# An antibody Fv against bacterial ribosomal protein uL24

The surface this antibody covers lies mostly toward the C-terminus of uL24, a protein of the bacterial large ribosomal subunit. It consists of two cysteine-containing loops, the strands beside them, and a neighbouring patch of strand from earlier in the chain. All structures and changes in binding described here come from computer prediction, and none has been measured in the laboratory.

Target sequence: MAKVNQKSKMKIRKGDTVKVISGKERGKTGKVLRIDTAKNRVVVERLNMIKRHARPSQKNPQGMLERESSIHVSNVMYYCSRCGDGVRVGAKRTDSGRLRVCRSCGTEFE

Starting Fv: VH: EVKLLESGGGLVKPGGSLKLSCTASGINIGNYLMSWVRQIPEKRLEWVASIRADGKTYYPDSVAGRFTISRDNVRNILYLQMSSLRSEDTALYYCARESNIDYWGQGTLVTVSS VL: DIVMTQAAFSNPVTLGTSASISCRSTKSLDEGHNIKALYWYLQKPGQSPQLLIYQLSNLASGVPNRFSSSGSGTDFTLRISRVEAEDVGVYYCAQLIARSDTFGGGTKLEIK

This is the structural model for those sequences.
């Protein structure tokens, strides 16, 4: 068991739901598919769609696919289902490990 | 051990006011979403107010403008100020913490009758 | 606002068998990824409501694993395997979003 005393700059994890708080997709929510910690970016399901060139096939004869492009973490917040909104996230240690905590309502989550 | 104890209920005439208190021990209510929920005997539960840890408050239309939730984080007391009371506000009023560990008080009865 | 609907009574069950309690919302709780806003409560006679299930399917502390909950969209089910006499009471589903908490009308569990 390890104690983590960190200033959180990114508490978003793969599988989280996030809300976009700025830019074109503002107000939309989606599931985080991938995280790029080196660039502080996340890929959110069906948000920030772009067309990507791909090898032509029978199912895609034009060779064009739509894929999610990454969004900088400063433009998203964790979506707390209890609050129904993007929220700031804290951390809490337990006997079984660390939990995250919604700083707006106190709900704990993994 | 978390305990929530409501008080301040009683008989009041329509148009009157009443202030409910909920004294908490075992938790720091300023860290959690706290709510008031009422129940007419043998009837459904109805949420009437919430206050978030960050202090933002919410009310349903049925009580908006008449009820005010507040708290004293030093004394660890949650309040519900009720005004312009109506007969339909007659109910048992519960204080509750509604996070992933949920605690309810035993309720305080408010009777609004002429 | 969302309305949560429950039948007032469960189908009567024999002790030791399974029971199911249904809950329906007027709007999908999956929209905007709100699916984890669903909760289940038990109110035993003469007592305050007690949390059974939080965030759709998680058991509250001290709740035995013979309770489970599932569902999606507008339809949700609480299941009780091996019903015991102490399970008697009224079961409420709820959609708990701080801006608009809403409870179902409750379902009374009946034992044959």
């Amino acid at each position: 068991m390890a104690k983590v005393n960190q200033k959180s700059k990114m508490k978003i994890r793969k599988g989280d739901t996030v809300k976009v708080i700025s830019g074109k997709e503002r107000g939309k929510t989606g599931k985080v598919l991938r995280i790029d910690t080196a660039k502080n970016r996340v890929v959110v399901e069906r948000l920030n769609m772009i067309k990507r060139h791909a090898r032509p096939s029978q199912k895609n004869p034009q060779g064009m696919l739509e894929r999610e492009s990454s969004i900088h973490v400063s433009n998203v917040m964790y979506y707390c289902s209890r609050c129904g909104d993007g929220v700031r996230v804290g951390a809490k240690r337990t006997d079984s490990g660390r939990l995250r905590v919604c700083r707006s309502c106190g709900t704990e989550f993994e | 051990e978390v305990k929530l104890l409501e008080s301040g209920g009683g008989l009041v005439k329509p148009g009157g006011s009443l202030k409910l208190s909920c004294t908490a021990s075992g938790i720091n209510i300023g860290n959690y979403l706290m709510s008031w929920v009422r129940q007419i005997p043998e009837k459904r539960l109805e949420w009437v107010a919430s206050i978030r840890a960050d202090g933002k408050t919410y009310y349903p239309d049925s009580v908006a403008g008449r009820f005010t939730i507040s708290r004293d984080n030093v004394r660890n007391i949650l309040y519900l100020q009720m005004s312009s009371l109506r007969s339909e506000d007659t109910a048992l009023y519960y204080c509750a913490r509604e996070s992933n560990i949920d605690y309810w008080g035993q309720g305080t009865l408010v009777t609004v009758s002429s | 606002d969302i309305v949560m609907t429950q039948a007032a009574f469960s189908n009567p069950v024999t002790l030791g068998t399974s029971a199911s309690i249904s809950c329906r919302s007027t709007k999908s709780l999956d929209e905007g990824h709100n699916i984890k806003a669903l909760y289940w409560y038990l109110q035993k006679p003469g007592q305050s409501p007690q949390l059974l299930i939080y965030q759709l399917s998680n058991l509250a502390s001290g709740v035995p694993n013979r309770f489970s909950s599932s569902g999606s969209g507008t339809d949700f089910t609480l299941r009780i395997s091996r019903v015991e006499a102490e399970d008697v009471g009224v079961y409420y589903c709820a959609q708990l979003i701080a801006r608009s908490d809403t409870f179902g009308g409750g379902t009374k569990l009946e034992i044959k």

Residues are numbered sequentially along each chain, not by an antibody convention. Binder residues carry the label VH or VL, and unlabelled residues belong to the target. Each variant is built on, and compared with, the best design so far, called the incumbent.

## The pocket around R82

In the starting model, VH E98 and VL D101 form salt bridges with R82, while VH L33 and VL L96 lie against it. Main-chain hydrogen bonds join VH L33 to C105, VH A53 to S104 and VL A98 to R82.

The first variant is VH E98Q, in CDR-H3, where the glutamate has a backbone hydrogen bond to R82 as well as its salt bridge. Predicted binding is greatly improved, and the variant becomes the incumbent. Glutamine keeps the hydrogen bond and gives up the salt bridge, so the contacts alone do not explain the gain. One possibility is that stripping water from a second carboxylate costs more than it returns when R82 already has VL D101 as a partner.

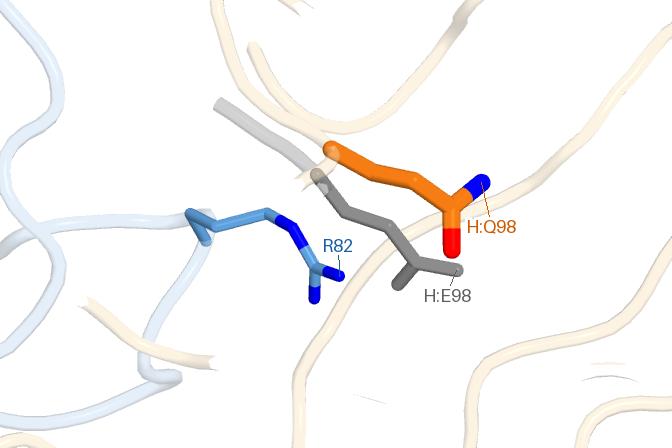
VH E98Q beside R82, with the old side chain in gray, the new one in orange and the target in blue. The close-ups each come from a single predicted structure, whose polar contacts are dashed; the text counts only contacts that most of the models share.

VH L33E and VL N34G are made together. The leucine, in CDR-H1, rests against C105 and shares a main-chain hydrogen bond with it, whereas the asparagine, in CDR-L1, has no consistent contact. The pair ranks far worse. The complex cannot be placed reliably, so there are no new contacts to read. Putting a charge at a nonpolar contact is a plausible cause, but this variant cannot separate the two mutations.

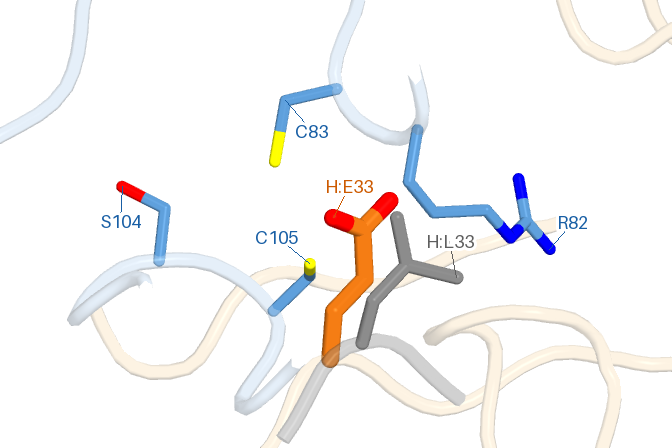
VH L33E near R82, C83, S104 and C105, with the variant laid onto the earlier design's pose.

VL D101Y replaces the CDR-L3 aspartate that forms the remaining salt bridge to R82. It ranks much lower. Tyrosine hydrogen-bonds to the arginine, and CDR-H2 gains contacts with S104 and C105, but VH Y32 leaves G106. A bulky, neutral hydrogen-bond partner appears to be a poor substitute for a compact counter-charge.

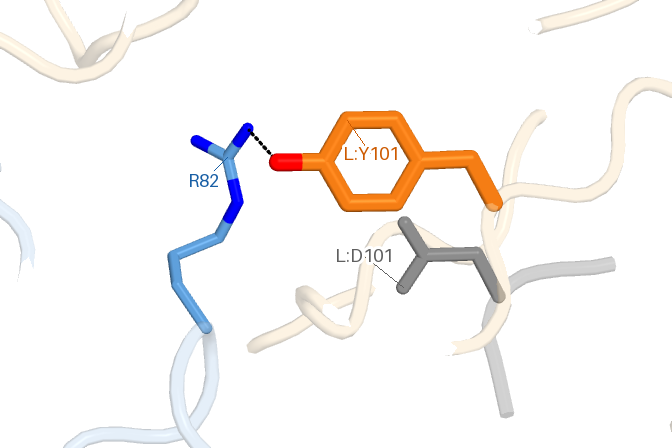
VL D101Y shown with R82.

VH S35Y enlarges a CDR-H1 serine that only grazes R82. Predicted binding is sharply reduced. The tyrosine makes a hydrogen bond to R82, but the pose moves. Although CDR-H2 adds contacts, VH Q98 loses its bond to R82, VH N100 its bond to the E108 backbone, and VH Y32 its contact with G106. The pocket probably has no room for the ring.

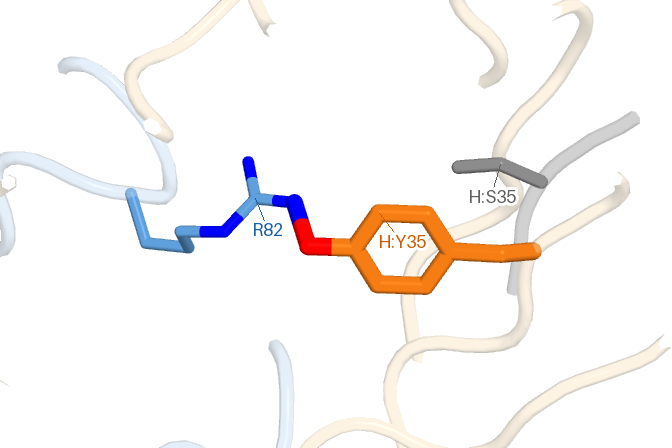
VH S35Y shown with R82.

## CDR-H1 and CDR-L1

VH N31W puts tryptophan in place of an asparagine that lightly brushes C105 and G106. Predicted binding is essentially unchanged, and the incumbent stays. Tryptophan makes only a glancing contact with G106, which suggests that this rim position has space for bulk but little surface to bury it against.

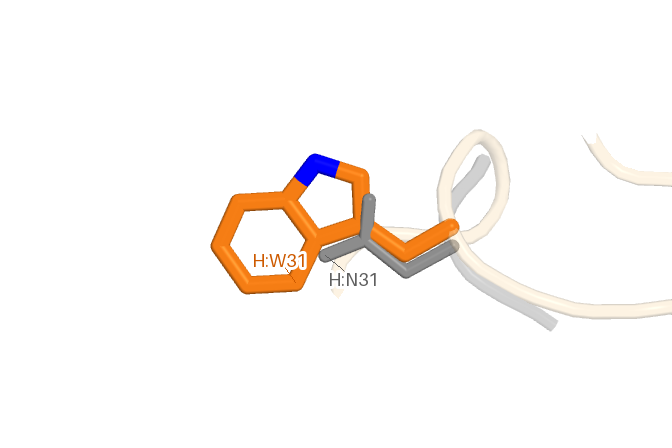
VH N31W, with no target residue close enough to be drawn.

VL G32N adds a side chain at a CDR-L1 glycine that has no persistent contact with the target. The variant ranks higher and becomes the incumbent, carrying VH E98Q with it. The asparagine just reaches T29 and Y79, while VH N100 loses its hydrogen bond to the E108 backbone. These changes hardly account for the gain, though replacing a flexible glycine may steady the loop beside the target's strands.

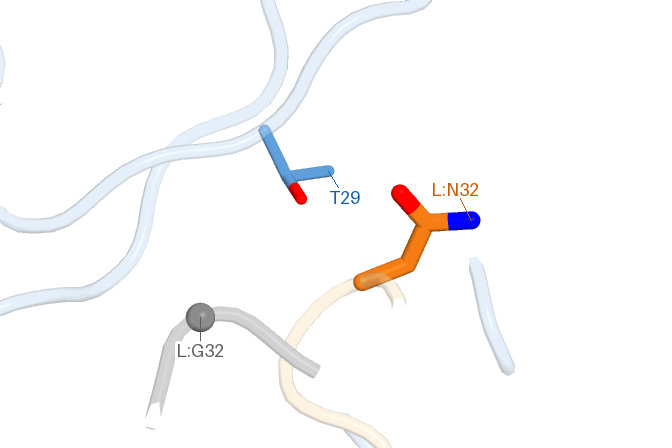
VL G32N near T29, with the old binder laid onto the new pose.

VH L33P alters the leucine that lies against C105 and pairs with its main chain. Predicted binding is heavily reduced, and the model finds no dependable arrangement of the complex. Proline lacks an amide hydrogen and restricts the backbone, so it may disrupt that pairing as well as removing the leucine's nonpolar reach.

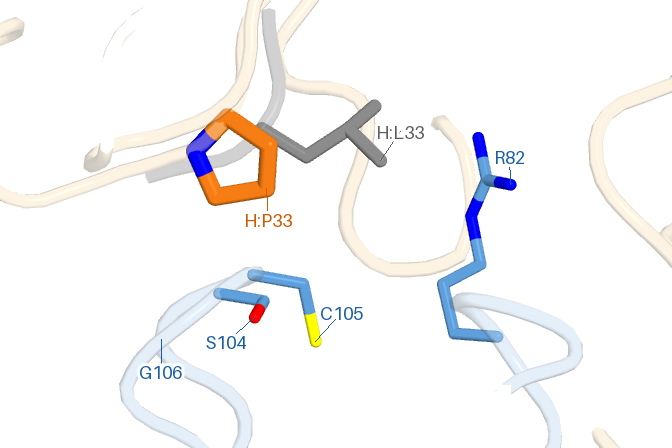
VH L33P near R82, S104, C105 and G106, with the variant laid onto the earlier design's pose.

## The centre of the site and its neighbours

VH S99R lengthens a CDR-H3 serine that hydrogen-bonds to T107. This variant ranks far lower. Arginine lies along E108 and forms a salt bridge with it, but the bond to T107 is gone, and VL H33 loses touch with T17. The position seems better suited to a short polar group that meets T107 than to a long one that reaches past it.

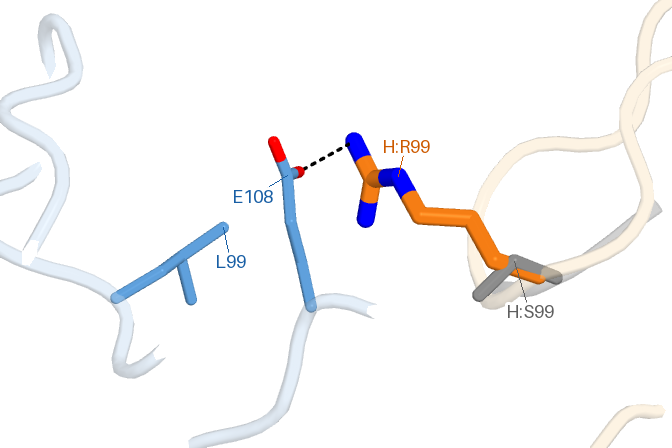
VH S99R near the target's L99 and E108, with the old binder laid onto the new pose.

VL L96D places an acid in CDR-L3, where leucine presses against R82. It ranks much worse, and its docking is too uncertain to interpret. An acid beside an arginine looks attractive, but arginine also offers methylene groups and a flat face for packing. Aspartate probably cannot cover these as leucine does.

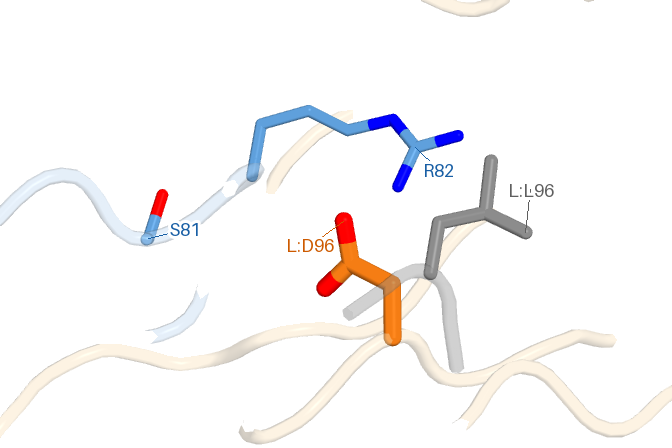
VL L96D near S81 and R82, with the variant laid onto the earlier design's pose.

VH L33E now appears alone, again replacing the leucine that sits against C105 and bonds to its backbone. Predicted binding is strongly reduced. Glutamate still touches C105 and forms a salt bridge with R82, but the pose shifts and the main-chain bond to C105 disappears. So do the VH A53 bond to S104 and the packing of VH R52 on S104 and VH Y32 on G106. This mutation is thus damaging even without VL N34G. Together with the proline variant, it suggests that leucine keeps the heavy chain aligned with the S104–G106 stretch.

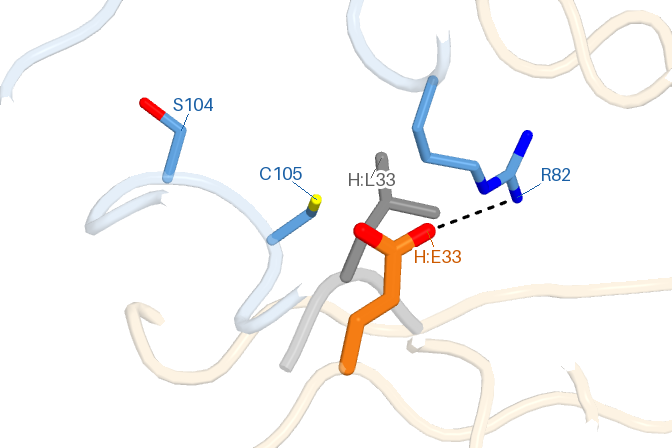
VH L33E shown with R82, S104 and C105.

VL L96E tries a longer acid in place of the leucine that flanks R82. The design ranks far below the incumbent. A salt bridge to R82 forms in a shifted pose, with new contacts to S81, R82 and E108 from other residues. However, VH R52 and VH A53 no longer pack against S104, and VL R99 loses its bond to the G84 backbone. The ion pair apparently cannot make up for the lost fit.

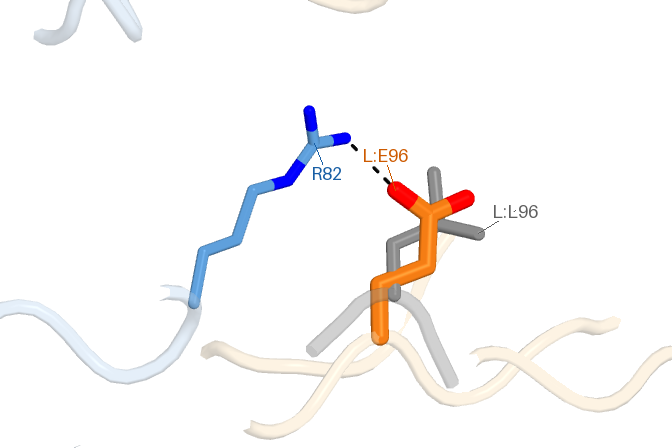
VL L96E beside R82, with the old binder laid onto the new pose.

VH Y32L and VL L96Y are combined, changing the tyrosine that covers G106 and the leucine that contacts R82. Predicted binding is markedly reduced. VH L32 only skims C105, G106 and E108, while VL Y96 still meets R82. The pose moves, CDR-H2 rearranges along S104 and C105, and the VL R99 bond to G84 is lost. Less cover over G106 or crowding at R82 could be responsible, and neither mutation can be singled out.

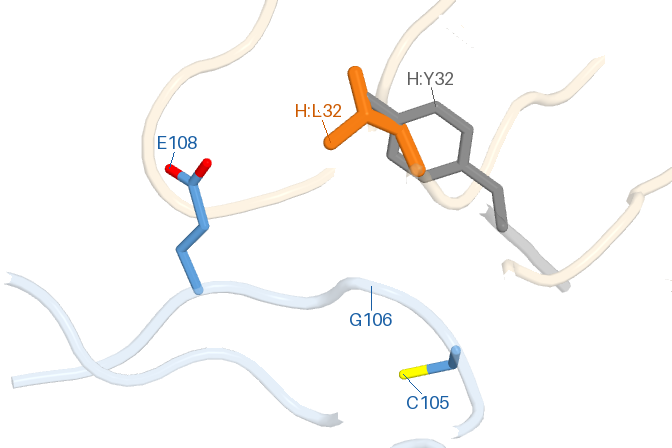
VH Y32L shown with C105, G106 and E108.

VL L96I exchanges the same R82-facing leucine for its isomer. It ranks far worse. Isoleucine still lies against R82, and VH N100 gains contact with T107, so the contacts offer no explanation. Branching closer to the backbone may disturb the loop or the pocket. Taken with the other substitutions here, the result suggests that leucine's particular shape matters and that hydrophobicity alone is insufficient.

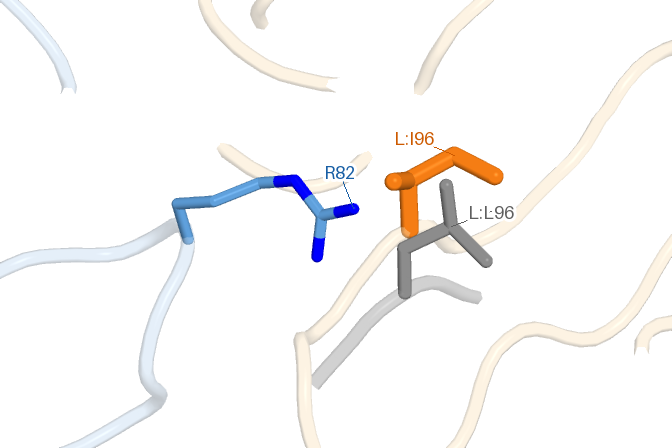
VL L96I shown with R82.

## The flanks of the site

VH R52Y changes a CDR-H2 arginine that both touches and hydrogen-bonds to S104. Predicted binding is reduced, though less severely than in the pocket variants. Tyrosine spreads over C83, S104 and C105 without that hydrogen bond, and VH A53 stops packing against S104. Across the site, CDR-L1 gains some contacts and loses others among T17, T29 and Y79. Arginine's polar hold on this loop is probably worth more than broader aromatic contact.

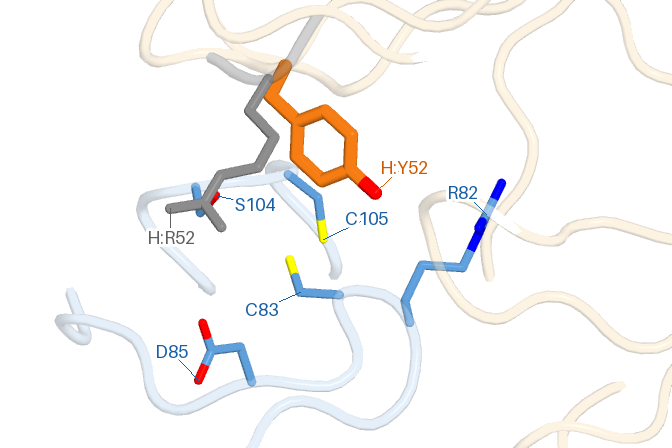
VH R52Y among R82, C83, D85, S104 and C105.

VH N100Q is paired with VL H33G. The CDR-H3 asparagine sits at the fringe of T107 and E108, and the CDR-L1 histidine lies across T17, T29 and G30. The pair ranks better and becomes the incumbent, retaining VH E98Q and VL G32N. Glutamine settles against E108 and hydrogen-bonds to its backbone, while glycine makes no lasting contact. Elsewhere, VH K56 gains a salt bridge to D85, VL E31 gains hydrogen bonds to Y79 and S81, and VL N34 loses its bond to Y79. Glutamine's extra reach may help, as may letting CDR-L1 resettle without the histidine, but their contributions cannot be separated.

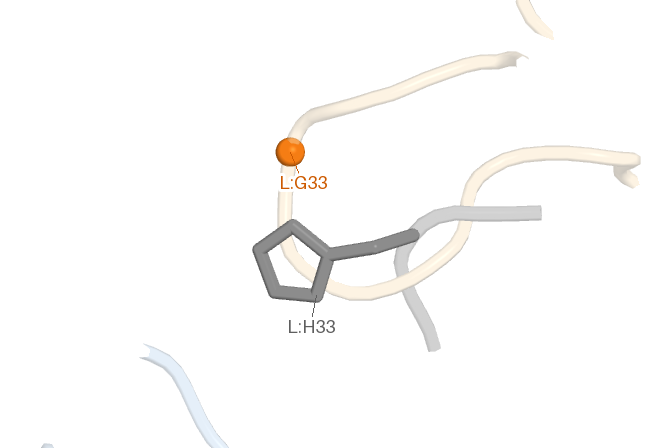
VL H33G, with the old binder laid onto the new pose and no target residue close enough to be drawn.

VH S99N returns to the serine that hydrogen-bonds to T107. The variant ranks about level with the incumbent and is not adopted. Asparagine keeps the bond and adds some packing against T107, consistent with a position that accepts a short polar side chain.

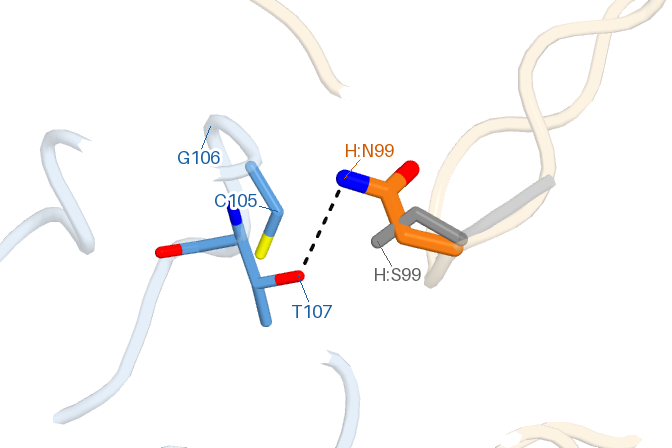
VH S99N shown with C105, G106 and T107.

## The whole interface

The best design overall carries VH E98Q, VH N100Q, VL G32N and VL H33G. It ranks far higher than the starting Fv, and its interface is predicted with moderate confidence.

Final Fv: VH: EVKLLESGGGLVKPGGSLKLSCTASGINIGNYLMSWVRQIPEKRLEWVASIRADGKTYYPDSVAGRFTISRDNVRNILYLQMSSLRSEDTALYYCARQSQIDYWGQGTLVTVSS VL: DIVMTQAAFSNPVTLGTSASISCRSTKSLDENGNIKALYWYLQKPGQSPQLLIYQLSNLASGVPNRFSSSGSGTDFTLRISRVEAEDVGVYYCAQLIARSDTFGGGTKLEIK

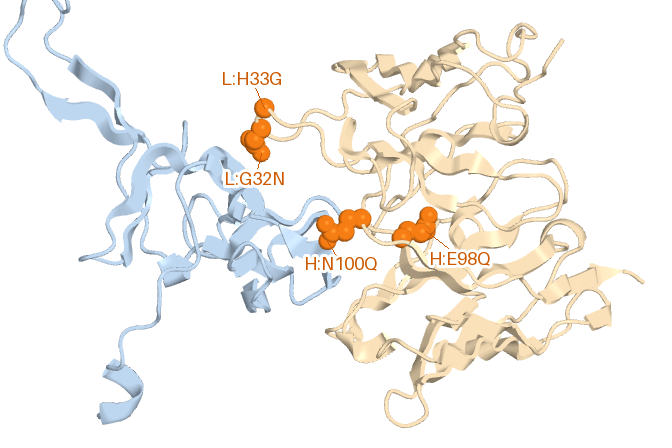
The final complex, with the target in pale blue, the binder in pale orange and the side chains that differ from the start as orange spheres.

The predictions favor a closely fitted pocket for R82: aspartate at VL 101 as the counter-charge, neutral glutamine at VH 98, leucine at VL 96 and a small residue at VH 35, with VL A98 pairing through its main chain. Along S104–G106, they favor leucine at VH 33 and the main-chain bonds made by it and VH A53, with VH Y32 covering G106. Arginine is preferred to tyrosine at VH 52, where in the final model it bonds to S104 and joins VH K56 in pairing with D85.

The edges are modelled as largely polar. Serine or asparagine at VH 99 suits T107, and asparagine at VL 32 ends up against T17 and G30 with a hydrogen bond to T29, while VL E31 engages Y79 and S81. Glutamine at VH 100 and glycine at VL 33 are supported only as a pair.

The predictions argue against extra acids or tyrosines around R82, proline at VH 33, arginine at VH 99 and even a conservative change at VL 96. On this surface, a new salt bridge or hydrogen bond is not expected to help if it displaces the packing and backbone bonds already in place.